Engineer: The target is an EfeO-type cupredoxin-like domain-containing protein from Pseudomonadota. Its site consists mainly of strands and loops, with a helix alongside.

Target sequence: MNRIFPWALASLMVVSSGTVIAETLDPIAQREKIVADANWKETETVTITIEEHSYTPNKIVFKAGKAYKLVLKNEGEKKHYFTAPEFYLAISTRKIEAPNQGEIKAPHVIALEVMPKGTLELYFVPVTKGNYTTYCTIEDHRKQGMEGVLQIE

Starting minibinder, 64 residues: DENLDFEKGRIPITLPTGISIYLFKEGDKSYLAARKPSGKSKRIQVKNAKLSEEQIEKALKKLQ

Predicted structure:
């Protein structure tokens, strides 16, 4: 019986290996157009408060095609991640900003790290409808409750 | 900068390659640092704290 290590199969091309994307734009490949076409004058702000050991709220519904500013505010004493590999593949990212510190226009990430008492802002357009998971990747924080659902509808 | 201290307000992100990048400000100067999964890190000075996609790509090539 041959057992294949899963990291080799799922790491890159899951989105291309039978995933149905025929009727939706590719959020990464079409990022610049999707971001440019979005209505940033009507950006909706959604705030997630992070602390040990929760995201609040832990379920958020986004509407595809709408401009969002997701504010990740860590009110805790430890750093925490907002890891969401599949969610970041389902959105078109405009920029990531730390208020008064700077911004990065990175087209694709798999995680954001929010320092103790820090704030990060993700500007993006949700594209691919679905239910996605976010979680903290530090130690056992996910098991302690740091997991959430990000729905795009 | 092998053991960069995390400071409030920096923009730490993780790329699909597993490399973490950090935007630092020290006085009037800005830096982009990369931390590989091995824990090794490198940094370069960048022009300012507002990095375009093209600038990020160029900086990452220098940090490899």
């Amino acid at each position: 019986m041959n057992r294949i290590f899963p990291w080799a199969l799922a790491s890159l091309m899951v989105v291309s290996s039978g995933t149905v994307i025929a009727e939706t734009l590719d959020p990464i490949a079409q990022r610049e157009k999707i971001v440019a076409d979005a209505n940033w004058k009507e950006t909706e702000t959604v705030t997630i408060t992070i602390e040990e050991h929760s995201y609040t709220p832990n379920k958020i519904v986004f509407k595809a095609g709408k401009a969002y500013k997701l504010v990740l505010k860590n009110e805790g004493e430890k750093k925490h991640y907002f890891t969401a590999p599949e969610f970041y593949l389902a959105i078109s990212t405009r920029k990531i900003e730390a208020p008064n510190q700077g911004e990065i226009k990175a087209p694709h990430v798999i995680a954001l790290e929010v320092m103790p008492k820090g704030t990060l802002e993700l500007y993006f357009v949700p594209v691919t409808k679905g239910n996605y998971t976010t979680y903290c990747t530090i130690e056992d924080h996910r098991k302690q409750g740091m997991e959430g659902v990000l729905q795009i509808e | 900068d092998e053991n960069l201290d995390f400071e409030k307000g920096r923009i730490p992100i993780t790329l699909p390659t597993g490399i973490s990048i950090y935007l630092f400000k020290e006085g009037d100067k800005s830096y982009l640092a990369a931390r590989k999964p091995s824990g090794k890190s490198k940094r370069i000075q960048v022009k300012n704290a507002k990095l375009s996609e093209e600038q990020i790509e160029k900086a990452l090539k220098k940090l490899q």

Analyst: All structures and effects here come from computed predictions, and real binding may differ. Each mutant is built on the template, meaning the best design so far, and compared with it.

Engineer: Do F6I and K8I together hurt binding?

Analyst: Yes, predicted binding suffers badly. In the binder's loop, Phe6 has no stable target contact and Lys8 only grazes target Gln101, yet the mutant cannot be placed reliably. Such sparse contacts don't explain the loss.

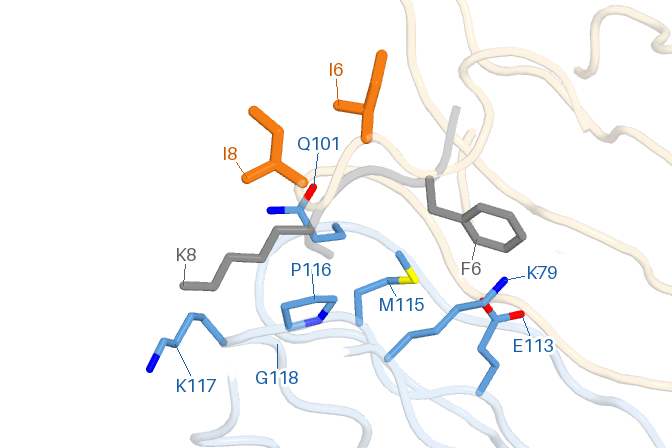
F6I and K8I near target Gln101 and Met115, with old side chains gray, new ones orange and target residues blue. Here and below, any dashes link polar atoms that lie close in one sampled model; some don't hold up in repeat predictions, and the text doesn't count them.

Engineer: Do R10A and I13L impair binding?

Analyst: No, they greatly improve predicted binding, and this mutant becomes the template. On the binder's first strand, Arg10 only brushes target Ala98 and Leu120, whereas Ala10 rests against Gln101. Binder Leu13 keeps target Ile96 and Val109 while trading Leu112 for Ile104 and Pro107, and binder Pro12 gains target Leu120. Shedding a long charged side chain may let the strand settle, but either swap could be responsible.

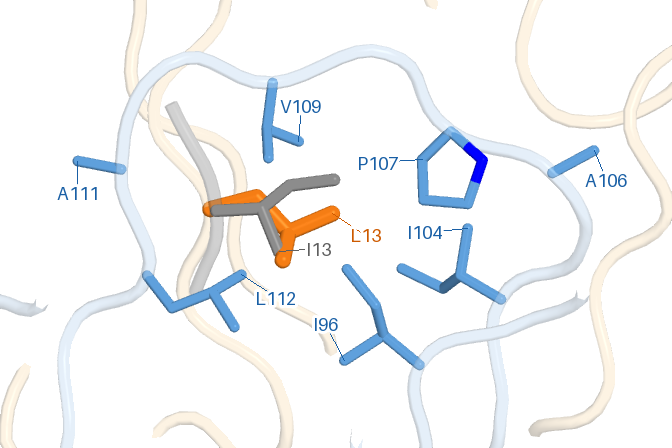
I13L among target Ile96, Ile104, Pro107, Val109 and Leu112.

Engineer: Does Q55D enhance binding?

Analyst: No, modelled binding is about the same, so the template stays. Neither side chain at this helix position engages the target steadily. Elsewhere, binder Lys25 gains target Gln101 and binder Leu13 loses target Pro107.

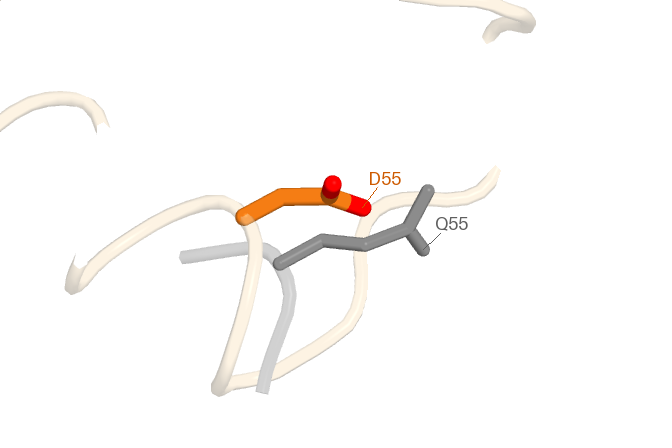
Q55D, with no target residue near enough to show.

Engineer: Does L51A reduce affinity?

Analyst: No, it raises predicted affinity and is carried forward. This loop residue hydrogen-bonds to target Glu103 and Lys105 backbone to backbone, which alanine does too. Its packing against target Ile104 goes, as do binder Pro12's contact with target Leu120 and binder Tyr22's hydrogen bond to target Glu113. The contacts leave the gain unexplained.

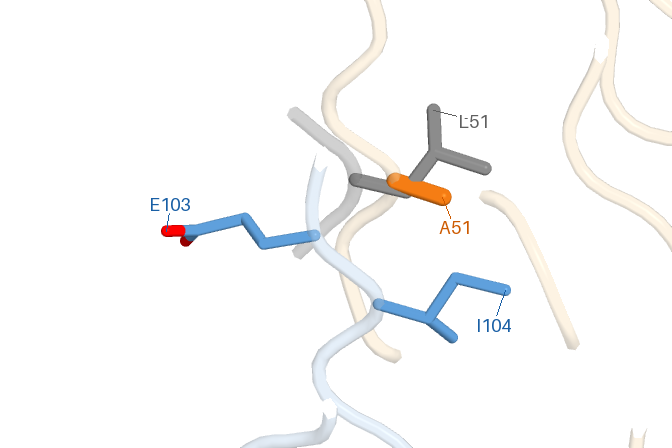
L51A beside target Glu103 and Ile104.

Engineer: Is binding lost with I21L and Q55D?

Analyst: No, a gain is predicted, and both join the template. On the binder's second strand, Ile21 grazes target Ile104, while Leu21 has no lasting contact; position 55 still has none. Q55D alone is neutral on an earlier template, which points toward I21L, perhaps acting through the binder's own packing.

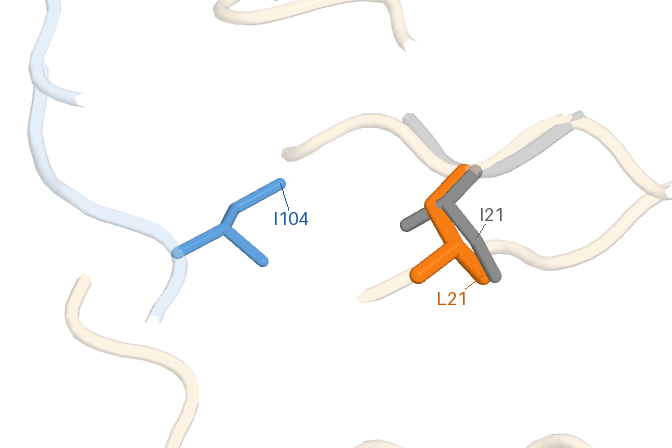
I21L near target Ile104.

Engineer: Do L15Y and P16T hurt binding?

Analyst: Yes, they are expected to hurt it severely. Binder position 15, ending the first strand, only skims the target with either residue. In the following loop, Pro16 lies against target His108 and Ile110, but Thr16 keeps only His108. Binder Ala10 also loses target Gln101, and binder Ile11 loses target Ile96. A bulky ring or the loss of proline's rigidity may shift the strand.

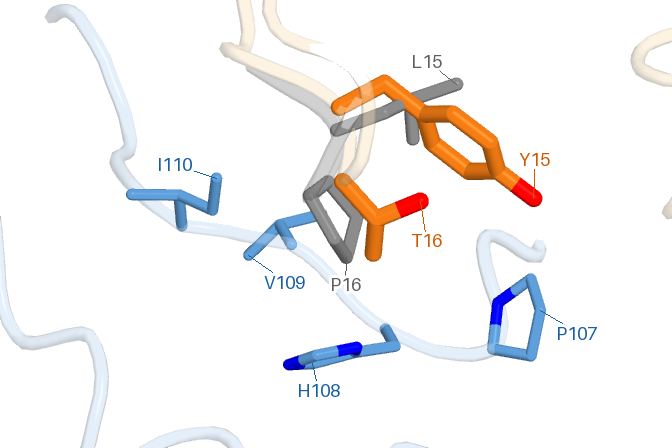
L15Y and P16T beside target Pro107, His108, Val109 and Ile110.

Engineer: Does E53Q impair binding?

Analyst: Yes, predicted binding is impaired. Glu53, in the binder's helix, forms a salt bridge with target Arg31 and sits against Pro107, close to the like-charged Glu32. Glutamine keeps the Pro107 contact but has no charge, suggesting that the bridge is worth more than relief from the repulsion.

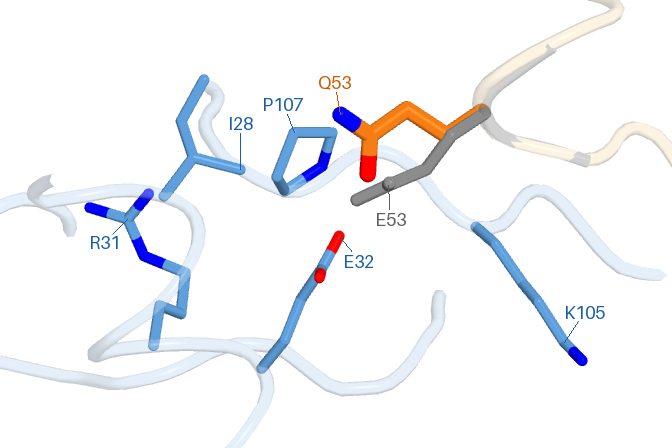
E53Q near target Arg31, Glu32 and Pro107.

Engineer: Does the mutant with L15A and E53D enhance binding?

Analyst: No, it sharply reduces computed binding. The shorter Asp53 loses target Arg31 and Pro107 yet stays near Glu32, so charge without reach seems insufficient. Binder Ala15 brushes only target Ile110. Along the first strand, binder Ala10 and Ile11 lose contacts, although Leu13 gains target Ile96. Both swaps may contribute.

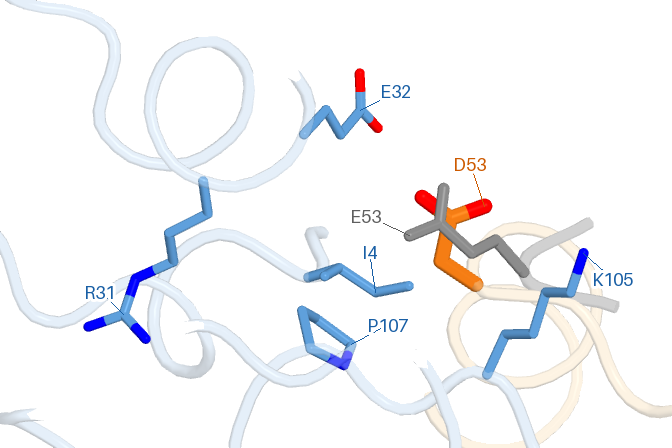
E53D near target Arg31, Glu32 and Pro107.

Engineer: Do P12S and L13V reduce affinity?

Analyst: No, predicted affinity stays about level, and the template is unchanged. Binder Ser12 keeps the backbone bond to target Glu113 and adds a hydrogen bond to it, but loses Met115. Binder Val13 keeps target Val109 and exchanges Ile104 for Ile96 and Leu112. The gains and losses may cancel.

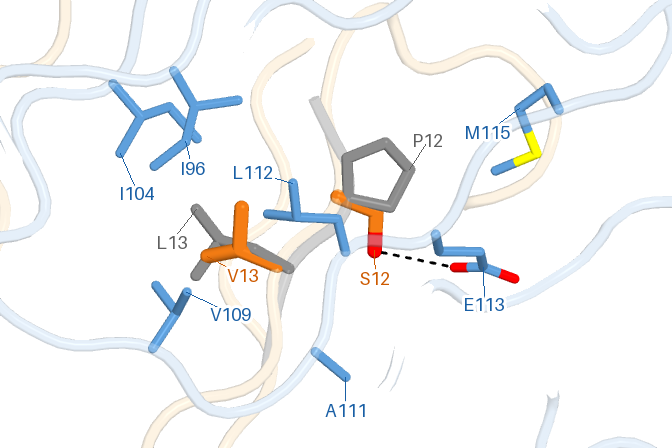
P12S and L13V near target Ile96, Val109, Leu112, Glu113 and Met115.

Engineer: Is binding lost with L13F and K25E?

Analyst: Yes, modelled binding declines steeply. Binder Phe13 keeps target Ile104 and Val109 and adds Ala106, but binder Ala10 loses target Gln101, and binder Ile11 loses target Ile96 and Glu97. The ring may displace the strand. Position 25, on the second strand, has no steady contact either way, though its charge reversal could matter.

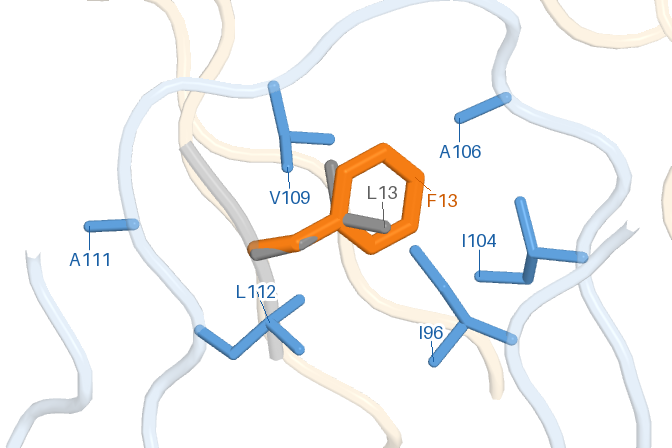
L13F among target Ile104, Ala106 and Val109.

Engineer: Does L23E hurt binding?

Analyst: Yes, the predicted damage is large, and no dependable bound arrangement emerges. Leu23, on the binder's second strand, covers target Gly102, Glu103 and Ile104. Glutamate probably removes that hydrophobic cover while bringing a negative charge toward Glu103.

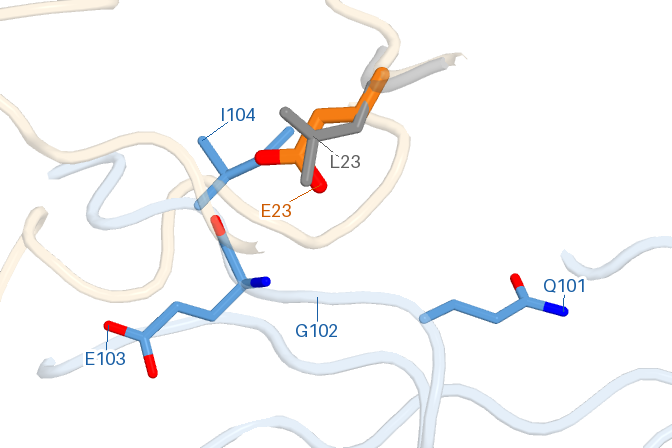
L23E overlaid on the template's pose, near target Gly102, Glu103 and Ile104.

Engineer: Do I11K, P16V, L23R and A51K impair binding?

Analyst: Yes, predicted binding is heavily impaired, and the binder's placement becomes uncertain. In the template, Ile11 fills a broad patch including target Ile96, Ala98, Ile104 and Leu120. Binder Leu23 and Ala51 also meet target Ile104, and binder Pro16 meets target His108 and Ile110. Burying charges on these largely nonpolar surfaces is probably costly, but no swap can be singled out.

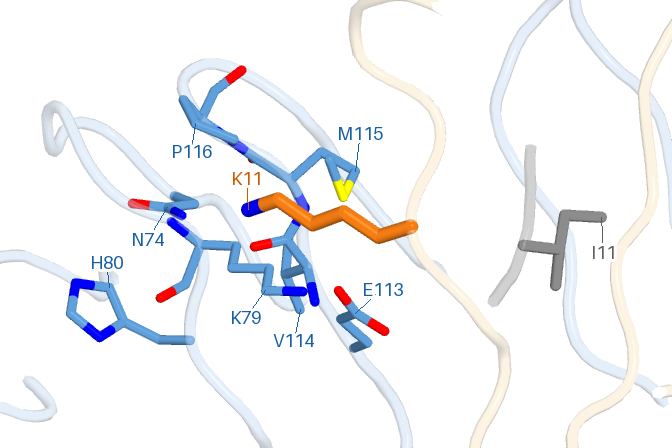
I11K overlaid on the template's pose, with target Lys79, Glu113 and Met115.

Engineer: Does I56F enhance binding?

Analyst: No, it greatly reduces expected binding. In the binder's helix, Ile56 touches target Ile104 and Ala106; Phe56 touches Ala106 and Pro107 instead. Binder Glu53's packing moves from target Pro107 to Lys105. The ring seems too large to fit against Ile104 as isoleucine does.

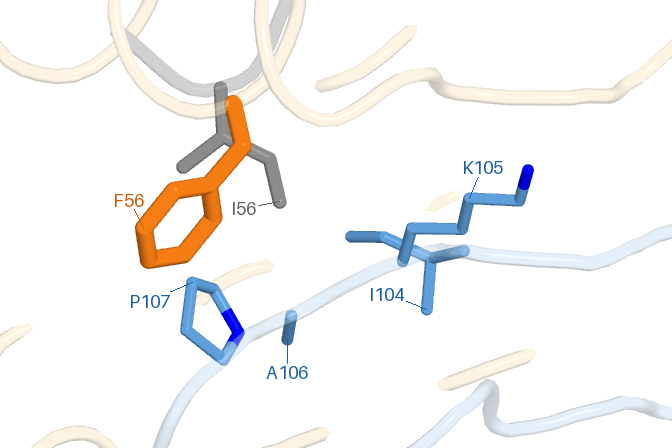
I56F beside target Ile104, Lys105, Ala106 and Pro107.

Engineer: Do L15I, S52A, E53L and I56Q reduce affinity?

Analyst: Yes, predicted affinity falls a long way, with no trustworthy complex. Binder Leu15 and Ser52 have only glancing contacts to lose. Leucine cannot replace Glu53's bridge to target Arg31, and glutamine puts a polar group where binder Ile56 meets target Ile104 and Ala106. Those are plausible causes, though not separable here.

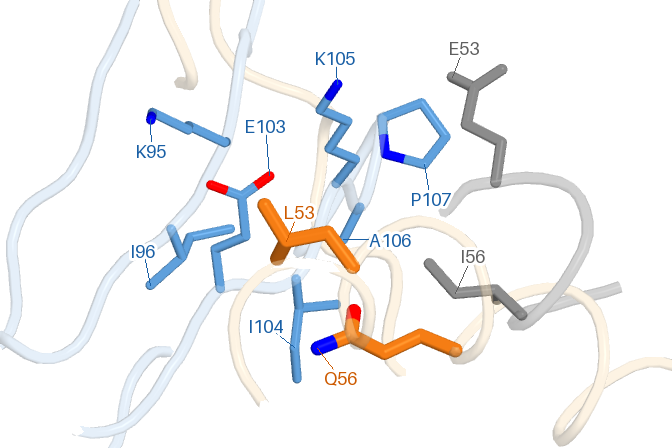
E53L and I56Q overlaid on the template's pose, near target Ile104, Ala106 and Pro107.

Engineer: Is binding lost with E7L, L13I, P16W and E53D?

Analyst: Yes, computed binding declines drastically, and the new contacts cannot be read with confidence. In the template, loop residue Glu7 grazes target Met115, and binder Leu13 meets target Ile104 and Val109. Tryptophan may crowd target His108 and Ile110, and aspartate may again fall short of Arg31, but each swap's share is unknown.

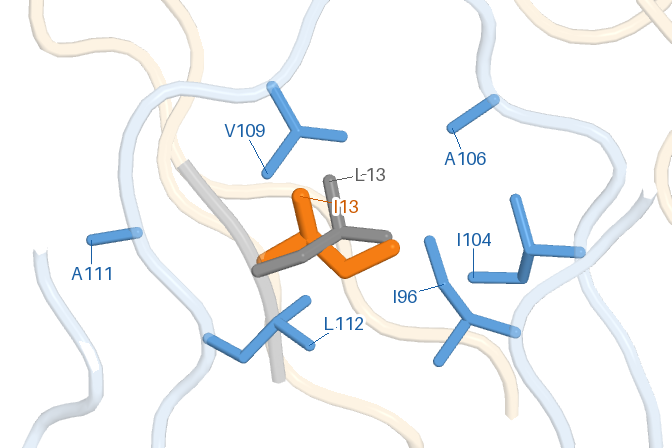
L13I with target Ile96, Ile104, Val109 and Leu112.

Engineer: Do P16V and E53Y hurt binding?

Analyst: Yes, predicted binding is far worse, despite new contacts. Binder Val16 keeps proline's partners and adds a backbone bond to target His108. Binder Tyr53 spreads over target Ile28, Glu32 and Lys105 through Pro107, but a hydrogen bond replaces the salt bridge to Arg31. Binder Ile11 also loses target Ile96 and Ile104. The additions apparently cannot repay those losses.

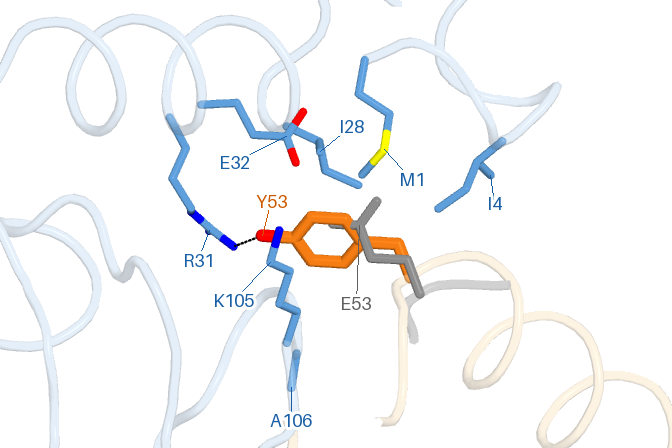
E53Y near target Ile28, Arg31, Glu32 and Lys105.

Engineer: Do G9A, L13I, T17S and E54Q impair binding?

Analyst: No, they improve modelled binding, making this the template. Binder Ile13 keeps target Ile104 and Val109 and adds Leu112. In the binder's loop, Ala9 now brushes target Met115 and Glu7 settles against it, while binder Ile11 loses target Gly102. Binder positions 17 and 54 have no steady contact before or after. Closer packing around the first strand may help, though no swap is isolated.

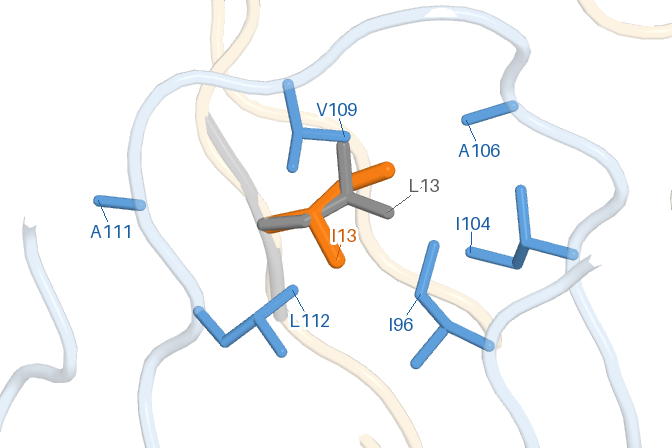
L13I among target Ile104, Val109 and Leu112.

Engineer: Does the mutant with A10S, I13L, D28G and A59V enhance binding?

Analyst: No, predicted binding is essentially unaltered, so the template stands. Binder Ser10 keeps target Gln101, binder Leu13 adds target Ile96, and binder Glu7 loses its packing against target Met115. Loop position 28 and helix position 59 engage the target in neither version.

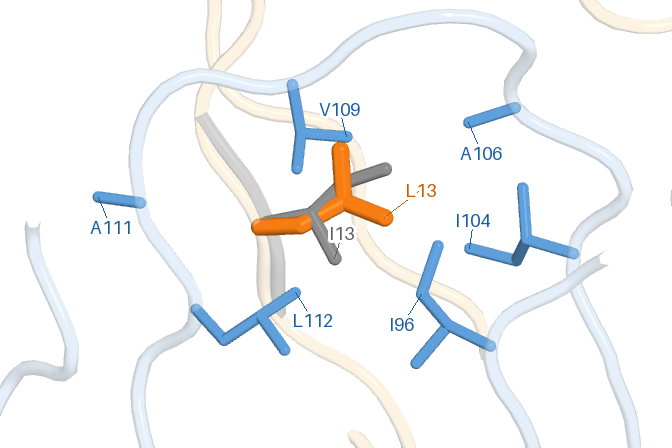
I13L among target Ile96, Ile104, Val109 and Leu112.

Engineer: Which design is best overall?

Analyst: The one carrying G9A, R10A, T17S, I21L, L51A, E54Q and Q55D, with position 13 back at isoleucine. It is predicted to bind far better than the start, with a confidently modelled interface.

Its sequence: DENLDFEKAAIPITLPSGISLYLFKEGDKSYLAARKPSGKSKRIQVKNAKASEQDIEKALKKLQ

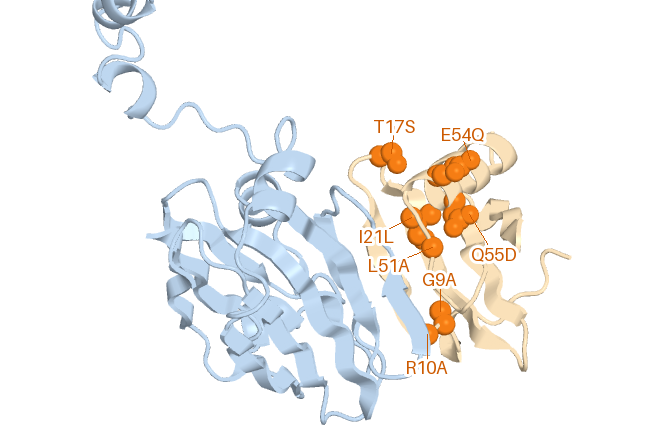
The final complex, with the target pale blue, the binder pale orange and side chains differing from the start as orange spheres.

Engineer: What does this target want from a binder?

Analyst: The predictions favor backbone pairing supported by aliphatic packing. Binder positions 12 and 14 bond to the backbone of target Glu113, Ile110 and Ala111, while binder positions 49 and 51 bond to target Glu103 and Lys105. Binder Ile11, Ile13, Leu23 and Ile56 gather around target Ile104.

On the binder, position 13 accepts isoleucine, leucine or valine in suitable combinations, and alanine beats leucine at 51. The better designs have a small residue at 10 and keep Leu15 and Pro16, though none of these is varied alone. Position 53 favors glutamate, with both the charge and the reach for target Arg31.

The predictions argue against charge on the hydrophobic patch, an aromatic ring at 56 and possibly 13, and new contacts that come at the expense of binder Ile11's packing or Glu53's salt bridge.